# Fitting an antibody to a HypC-family chaperone

The surface this antibody Fv covers combines strands, short loops and a helical stretch, with hydrophobic side chains lying among charged ones. It belongs to a bacterial hydrogenase formation chaperone of the HypC/HybG/HupF family.

Target sequence: MCLAIPAKVISVEGKLATVELAGTRAQARLDALGEEVRAGDWLLIHTGFAIRRLDPQDAQETLKLFDELFSSLEREDAG

Starting antibody: VH: QVQLQQWGAGLLKPSETLSLTCGVYGESRGLYRYSWVRQPPGKRLEWIGEISRSGSTLYHPSLKSRVTISLDMSKNQFSLNLTSVTAADTAVYFCARGGWFVTFGFDPWGQGTLVTVSS VL: DIQMTQSPSFVSASVGDRVTITCRASQGIGYSLAWYQQKPGKAPKLVIYAASNLQSGVPSRFSGSGSGTEFTLTISSLQPEDFATYYCQHELDGYSFGQGTKLEIK

Predicted structure:
């Protein structure tokens, strides 16, 4: 499954963001976004690129859906 | 509902190792992170570190050299070891559960264990 | 390192009052903020997560707002069980707690 993964912006320097992605630090390129990104924003990351900034109003629901998806996949594997 | 219960020795002498264990009870099979947090008497809460279900750890920089957090998947337990304790490590120690994505706060918390370091 | 500063440090209030507690972060943290209630001798209880989301089982008189560097917790009509110490906490990079706001009966 090719899934865009939520990542939290830790810091921004030019067109490059340092993000926390599933418990690890990673770099994400901001070149495809037309909007400013700040620390604490949530981005959807695909292949090292930010493809969308999550709307603050909907961010929690998006994160809950991903959390449930990963939890569901773990339960299916375990039994 | 998910519950955390913790245990371990509460009275230590300087230079000893603090060792606490937290058991996770209930429906807690999701992708959670488990933390230890302490509160010195009359002071603010201080985060110590966390462990994910994959075994990945992250520790507060000021404690990193003395802290080990471990996970026992077969018993659904995680533990805290803090070496070379001093009076400054006297605090109530709590275990707490956080979500996989760091945005859900800590819920639930263990009941707390008072740890006193005396000489 | 992100410092969290609460104000006021102490509130004296009566049952039925509206109480507002403020938390300020030393840098922008988006919505990565939680509020906790702690009574003496007890573990903290999560009240608000992600700045404004009410935790399940928490009365609706509690609300949170803010983003970036400035955040508030509001209790719309104070009840006897609300007298406690309240802490804010960021979740941006690691975790840090505010120094607390003690809410006491007038």
């Amino acid at each position: 499954m090719c899934l865009a993964i939520p990542a939290k912006v830790i810091s921004v320097e030019g067109k490059l963001a340092t993000v926390e992605l599933a418990g690890t630090r990673a770099q994400a390129r901001l070149d495809a976004l037309g909007e400013e990104v700040r620390a604490g924003d949530w981005l959807l990351i695909h292949t090292g690129f930010a493809i969308r900034r999550l709307d603050p109003q909907d961010a929690q629901e998006t994160l809950k859906l991903f959390d449930e998806l990963f939890s569901s996949l773990e339960r299916e594997d375990a039994g | 509902q998910v519950q955390l219960q913790q245990w371990g020795a509460g009275l230590l002498k300087p230079s000893e190792t603090l060792s606490l264990t937290c058991g996770v009870y209930g429906e807690s099979r999701g992708l959670y992170r488990y933390s230890w947090v302490r509160q010195p008497p009359g002071k603010r809460l201080e985060w110590i570190g966390e462990i994910s279900r994959s075994g990945s750890t992250l520790y507060h920089p000021s404690l990193k050299s003395r802290v080990t957090i471990s996970l026992d998947m077969s018993k659904n337990q995680f533990s805290l070891n803090l070496t070379s304790v001093t009076a400054a490590d006297t605090a109530v120690y709590f275990c707490a559960r956080g979500g996989w994505f760091v945005t859900f706060g800590f819920d639930p918390w263990g009941q707390g264990t008072l740890v006193t370091v005396s000489s | 390192d992100i410092q969290m500063t609460q104000s006021p440090s102490f509130v004296s209030a009566s049952v039925g009052d509206r109480v507002t507690i403020t938390c300020r972060a030393s840098q922008g943290i988006g919505y990565s903020l939680a509020w906790y209630q702690q009574k003496p001798g007890k573990a903290p209880k999560l009240v608000i997560y992600a700045a404004s989301n009410l935790q399940s089982g928490v009365p609706s008189r509690f609300s949170g707002s803010g983003s970036g560097t400035e955040f508030t917790l509001t209790i719309s009509s104070l009840q006897p069980e609300d007298f406690a110490t309240y802490y804010c906490q960021h979740e941006l990079d690691g975790y840090s707690f505010g120094q607390g706001t003690k809410l006491e009966i007038k």

All structures and outcomes here are computed predictions about the interface, not measurements. Numbering is sequential along each chain. Antibody residues are marked heavy or light, and all others belong to the target. Each variant is made from the parent sequence, the best design so far.

## The hydrophobic face and the neighbouring strands

Problem: What is your verdict on heavy W100I + heavy F101L + light E91N: a help, a hindrance, or neither?

Solution: A large hindrance to predicted binding. In the parent, heavy Trp100 lies against Ala22 and Phe70, heavy Phe101 touches Pro6, Leu63, Phe66, Asp67 and Phe70, and light Glu91 has a backbone hydrogen bond with Lys8. Losing both aromatics may leave this face poorly filled, but the variant cannot be placed reliably.

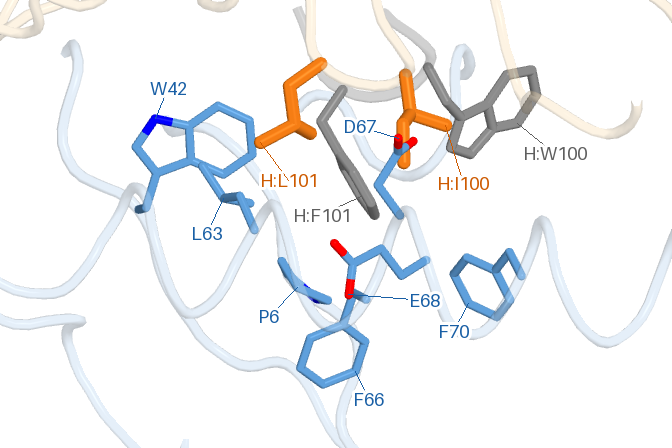
Heavy F101L + W100I are overlaid on the parent's pose near target Leu63, Phe66 and Phe70, with old side chains gray, new ones orange and target residues blue. Here and below, any dashes link polar atoms that lie close in one sampled model; the text follows the consensus of the predictions, so the two can differ.

Problem: Does heavy L31I + heavy R33L + light E91A compromise recognition of the target?

Solution: Yes, predicted recognition suffers badly. Heavy Leu31 originally rests on Phe70, and heavy Arg33 forms a salt bridge with Glu20. Leucine cannot replace that charge, a plausible cost, although no dependable pose shows what happens.

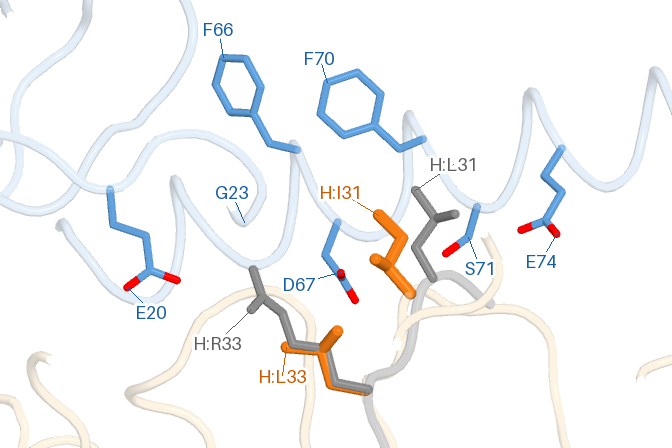
Heavy L31I + R33L are overlaid on the parent's pose near target Glu20 and Phe70.

Problem: Evaluate the effect of heavy V102K + light L92W + light D93T on affinity.

Solution: Predicted affinity falls sharply, and the binding position becomes uncertain. In the parent, heavy Val102 grazes Lys8, Glu20 and Trp42, light Leu92 meets Lys8 and Ala39, and light Asp93 touches Ile10 while pairing with Arg25. Threonine forfeits that charge pair, and tryptophan may crowd the strand.

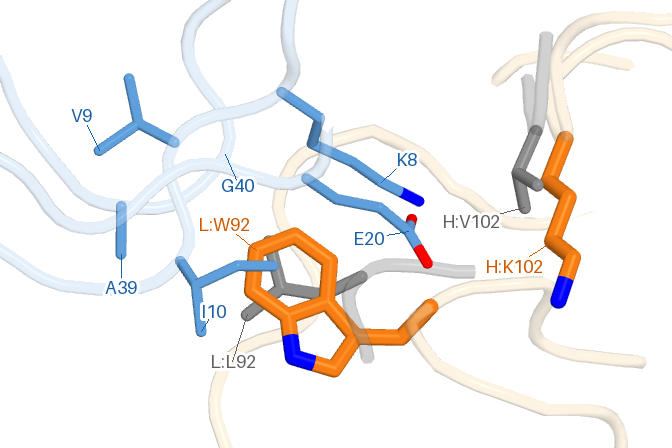
Light L92W + heavy V102K appear beside target Lys8, Glu20 and Ala39.

Problem: Does heavy L31I + light Q27H + light S32G + light L92F reduce affinity?

Solution: Yes, a steep drop is predicted. Light Gln27 and light Ser32 only skim the target, whereas heavy Leu31 sits against Phe70 and light Leu92 against Ala39. Reshaping either leucine could spoil the fit, but there is no trustworthy pose to check.

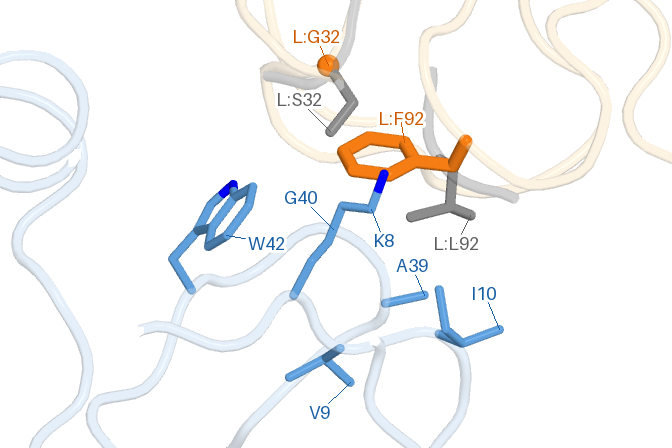
Light L92F + S32G are overlaid on the parent's pose near target Lys8, Ala39 and Gly40.

## The heavy CDR3 loop and the helical stretch

Problem: Does heavy G99K + W100L + F101L + T103P leave binding intact?

Solution: Yes, and predicted binding improves greatly, making this the parent sequence. Two previously idle positions engage: heavy Lys99 forms a salt bridge with Asp67, and heavy Pro103 rests against Trp42. The antibody shifts, placing heavy Leu100 on Gly23 and heavy Leu101 on Ala22 and Phe70. Heavy Phe104 reaches Asp67, while Glu74 trades its salt bridge with heavy Arg53 for a hydrogen bond with heavy Tyr32.

The new charge pair and ring contact plausibly anchor the loop. Heavy F101L also occurs in the first variant, so it is no guarantee of improvement.

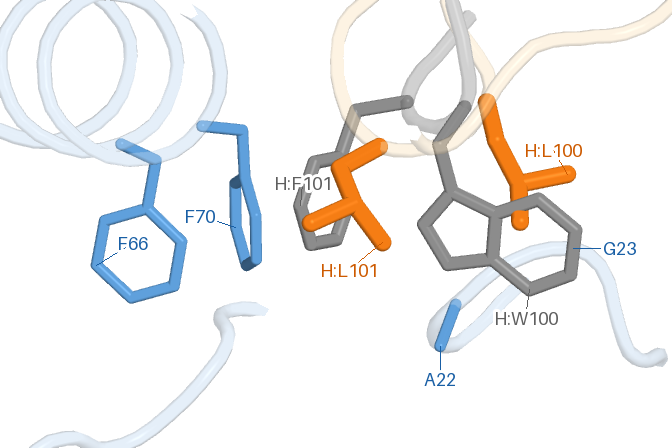
Heavy F101L + W100L appear near target Ala22, Gly23 and Phe70, with the earlier binder overlaid on the variant's pose.

Problem: Is heavy L100T + light N53W + light E91W a help, a hindrance, or neither?

Solution: A severe hindrance, by prediction. Heavy Thr100 loosens the contact with Gly23, and light Trp53 lies against Gln60 and Lys64 but gives up the hydrogen bond to Lys64. Light Trp91 keeps the backbone bond with Lys8. Heavy Phe104 leaves Leu63 and light Ala50 loses its backbone bond with Gln60, so the added bulk apparently fails to repay the losses.

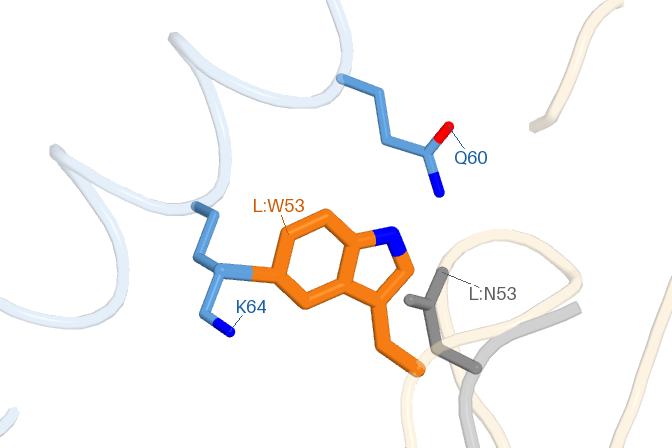
Light N53W appears beside target Gln60 and Lys64.

Problem: Does heavy R97E + heavy F104Y + light I29T + light N53T compromise recognition?

Solution: Yes, modelled recognition worsens. Reversing the charge of heavy Arg97 removes its salt bridge with Glu74, which heavy Tyr32 also releases. Heavy Tyr104 loses the contacts with Leu63, Lys64 and Asp67, light Thr53 drops the bond to Lys64, and light Thr29 stays marginal. New backbone bonds with Ser71 and Asp67 seem insufficient compensation.

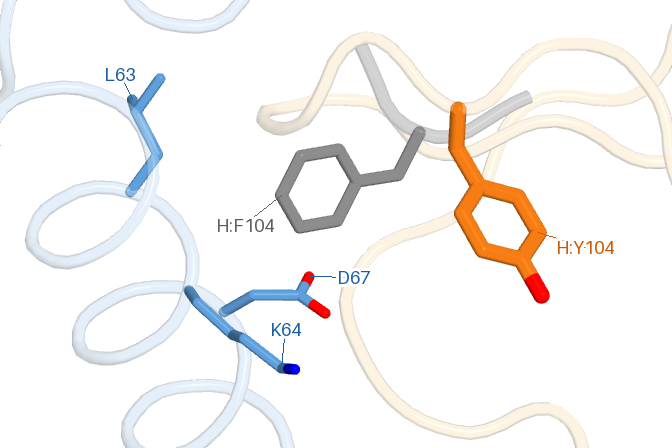
Heavy F104Y is shown with target Leu63, Lys64 and Asp67.

Problem: Evaluate how heavy V102I + light Y31W + light E91P affects affinity.

Solution: Computed affinity decreases greatly, with no convincing placement. In the parent, heavy Val102 contacts Leu63 and Asp67, and light Tyr31 contacts Pro56 and Gln60. Both replacements are larger, while proline might distort the backbone that bonds with Lys8.

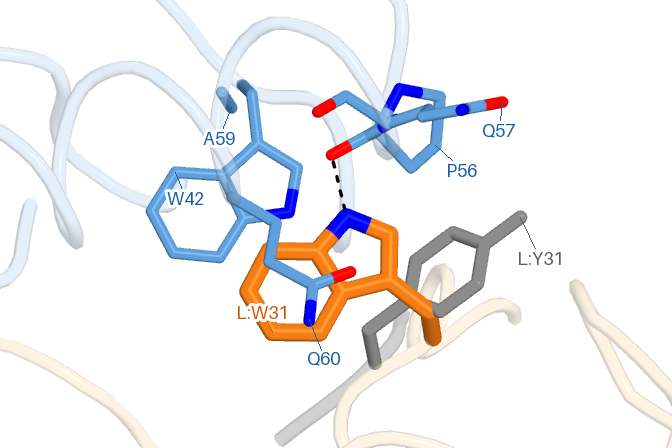
Light Y31W appears near target Pro56 and Gln60.

Problem: Does heavy E27I + L100N + L101V lower affinity?

Solution: Yes, predicted affinity is much lower. Heavy Glu27 has no lasting contact, but the two leucines cover Gly23, Ala22 and Phe70. Polar asparagine and shorter valine may cover this nonpolar patch less well, though their contacts remain unresolved.

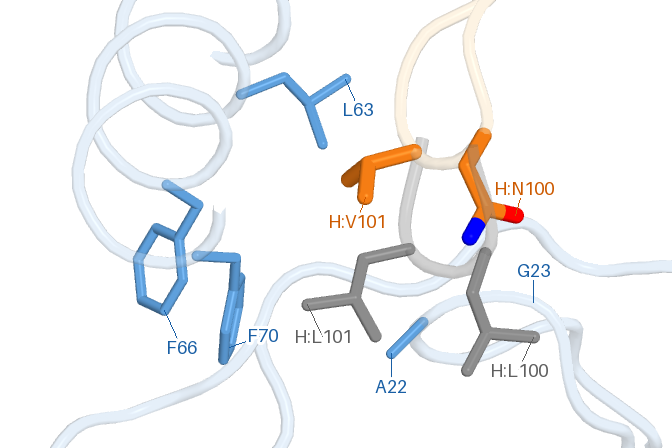
Heavy L101V + L100N are shown with target Ala22, Gly23 and Phe70.

Problem: Is binding preserved with heavy F104L + light Y31S + light E91Y?

Solution: Yes, it is predicted to improve, and this becomes the parent sequence. Local contacts do not explain why. Heavy Leu104 gives up Leu63, Lys64 and Asp67 and only brushes Gln60, light Ser31 scarcely reaches Pro56, and light Tyr91 retains the backbone bond with Lys8.

The benefit may come from a shift in pose. Heavy Arg53 regains Glu74, heavy Gly30 forms a backbone bond with it, and heavy Arg29 meets Arg75, although heavy Tyr32 and light Ala50 lose their hydrogen bonds.

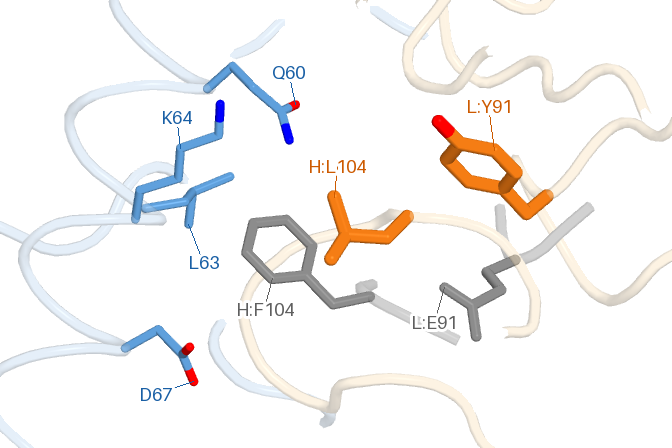
Heavy F104L + light E91Y are shown with target Gln60, Leu63, Lys64 and Asp67.

## The charged residues around the face

Problem: Would you call heavy L31R + R33H + L101Y a help, a hindrance, or neither?

Solution: A major hindrance to modelled binding. Heavy Arg31 keeps Phe70 and adds a salt bridge with Glu74, but heavy His33 loses the bridge with Glu20 and heavy Tyr101 loses Phe66. Hydrogen bonds with Glu74 and Gln57 also disappear. Another partner for the already paired Glu74 may be worth less than these losses.

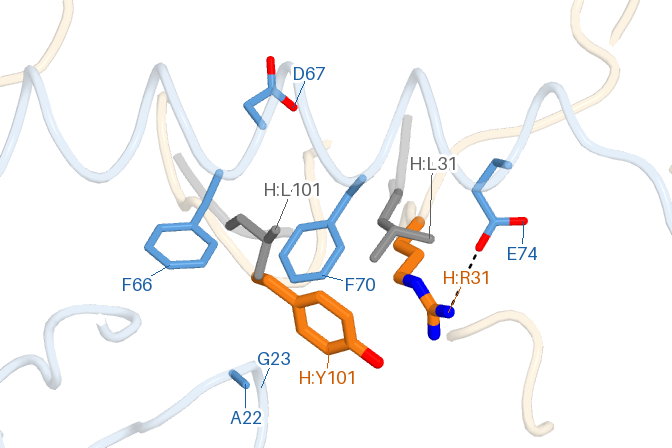
Heavy L101Y + L31R appear near target Phe66, Phe70 and Glu74.

Problem: Is recognition compromised by heavy P103E + light N53R + light Y91D?

Solution: Yes, strongly, in the prediction. Heavy Glu103 keeps Trp42, pairs with Lys8 and bonds with Gln60, while light Asp91 retains the backbone bond with Lys8. Light Arg53 exchanges a hydrogen bond to Gln57 for a salt bridge with Glu61, close to positive Lys64. That repulsion, or the cost of stripping water from new charges, may outweigh the gains.

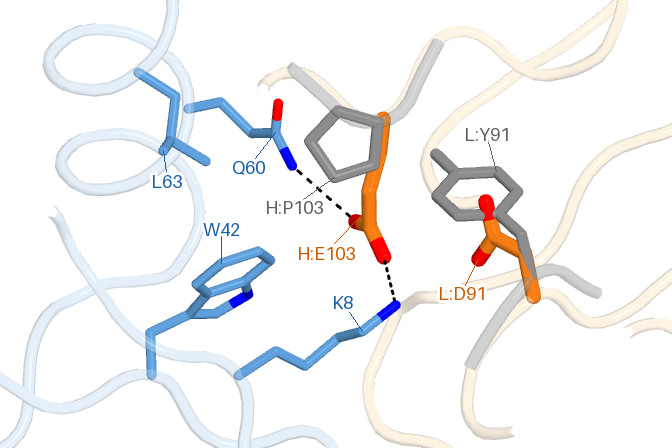
Heavy P103E + light Y91D appear beside target Lys8, Trp42 and Gln60.

Problem: Assess the effect of heavy R53K + light S52N + light Y91E + light L92Y on affinity.

Solution: Expected affinity drops steeply, and no clear pose emerges. Light Ser52 is peripheral, and light Glu91 occurs in earlier parents. Lysine may reach Glu74 less well than heavy Arg53, or tyrosine may overfill the site of light Leu92 beside Lys8 and Ala39.

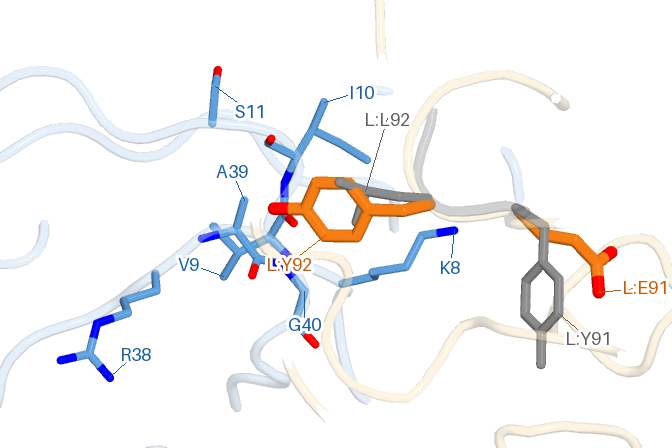
Light L92Y + Y91E are overlaid on the parent's pose near target Lys8 and Ala39.

## The centre and edges of the interface

Problem: Does heavy L31I + heavy V102L + heavy P103A + light I29S reduce affinity?

Solution: Yes, the predicted reduction is large. Heavy Ala103 loses Trp42, heavy Leu102 loses Asp67, and light Ser29 remains peripheral. Heavy Ile31 keeps Phe70 and adds Ser71 and a backbone bond with Asp67, yet the bonds with Glu74 and Gln57 vanish. Even mild changes of shape appear able to disturb distant polar contacts.

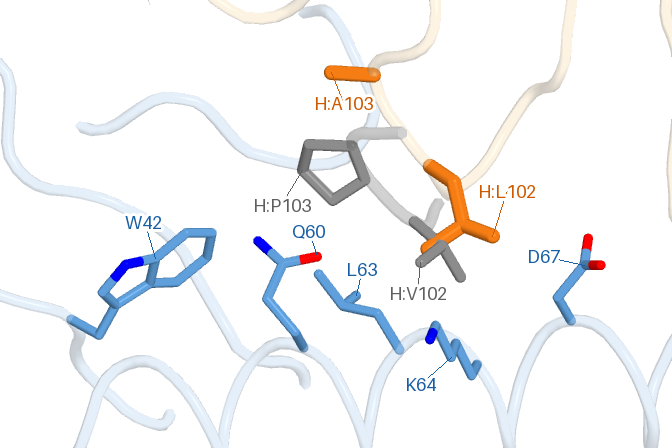
Heavy V102L + P103A are shown with target Trp42, Leu63 and Asp67.

Problem: Does heavy K99G + L100I + V102G + P103E leave binding intact?

Solution: No, predicted binding is badly impaired. The glycines remove the Asp67 salt bridge and valine's packing against the helix. Heavy Ile100 touches Asp67 instead of Gly23, and heavy Leu101 loses Phe66 and Phe70. Heavy Glu103 keeps Trp42 and pairs with Lys8, apparently too little to offset the lost hydrophobic contact.

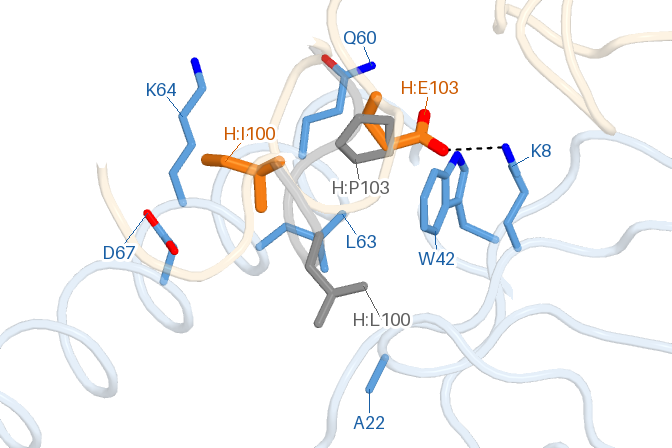
Heavy P103E + L100I appear near target Lys8, Trp42 and Asp67.

Problem: Does heavy R29W + heavy L100K + heavy V102M + light I29V help, hinder, or do neither?

Solution: It greatly hinders predicted binding. Replacing heavy Arg29 removes a like charge beside Arg75, and light Ile29 has little contact to lose. However, lysine brings charge to the position facing Gly23, and methionine may be too long for valine's site by Leu63. The pose is too uncertain to settle the cause.

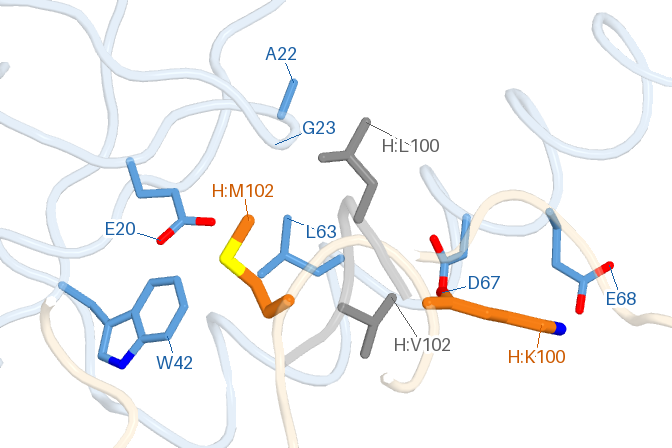
Heavy V102M + L100K are shown with target Gly23, Leu63 and Asp67.

Problem: Does heavy R29F + heavy R33L + light N53I + light L92F compromise recognition?

Solution: Yes, computed recognition is far poorer, with no credible placement. Nonpolar side chains replace those that touch Arg75, pair with Glu20 and bond with Gln57. Losing those polar partners could matter, as could putting a ring in place of light Leu92.

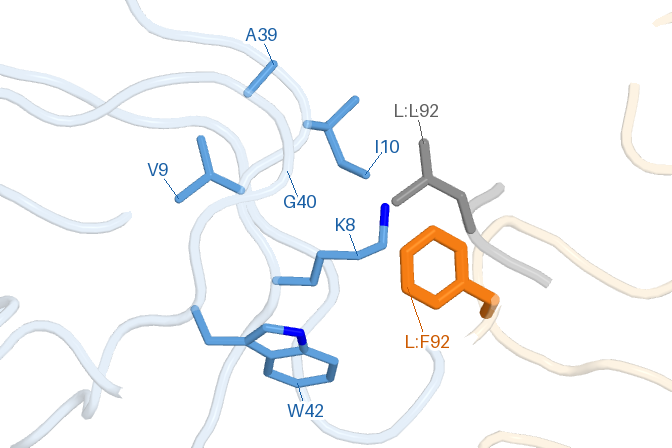
Light L92F appears beside target Lys8, Ile10 and Ala39.

## The interface as a whole

The best design carries heavy G99K + W100L + F101L + T103P + F104L and light Y31S + E91Y. Its predicted binding is far better than the start's, with moderate confidence in the modelled interface.

Final antibody: VH: QVQLQQWGAGLLKPSETLSLTCGVYGESRGLYRYSWVRQPPGKRLEWIGEISRSGSTLYHPSLKSRVTISLDMSKNQFSLNLTSVTAADTAVYFCARGKLLVPLGFDPWGQGTLVTVSS VL: DIQMTQSPSFVSASVGDRVTITCRASQGIGSSLAWYQQKPGKAPKLVIYAASNLQSGVPSRFSGSGSGTEFTLTISSLQPEDFATYYCQHYLDGYSFGQGTKLEIK

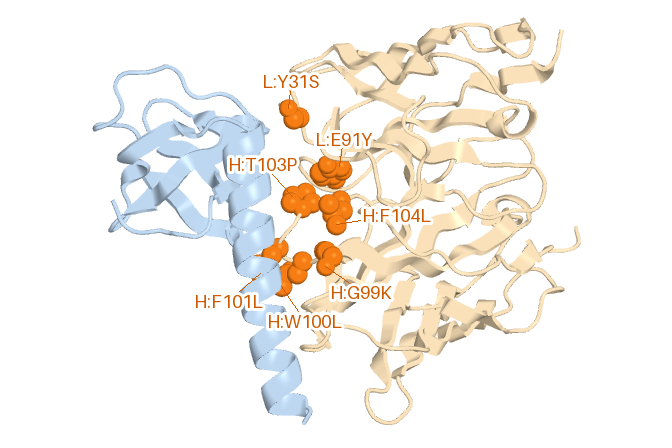
The whole complex shows the target in pale blue and the binder in pale orange, with side chains that differ from the start as orange spheres.

The predictions favor compact nonpolar side chains at the centre: heavy Leu100 on Gly23, heavy Leu101 on Ala22, Phe66 and Phe70, heavy Val102 by Leu63, and heavy Pro103 on Trp42. Heavy Leu31 also covers Phe70.

Around them, they favor complementary charges: heavy Arg33, Arg53 and Lys99 opposite target Glu20, Glu74 and Asp67, and light Asp93 opposite Arg25. Light Tyr49 and light Asn53 supply hydrogen bonds to Lys64 and Gln57. Light positions 91 and 92 hold Lys8 through backbone bonds, and the bond at 91 survives several different side chains.

The predictions disfavor variants with an aromatic at light 92, a polar residue at heavy 100, or a replacement for heavy Arg33, heavy Val102, heavy Pro103 or light Asn53. Because every variant combines mutations, these preferences describe combinations, and no single mutation's contribution is established.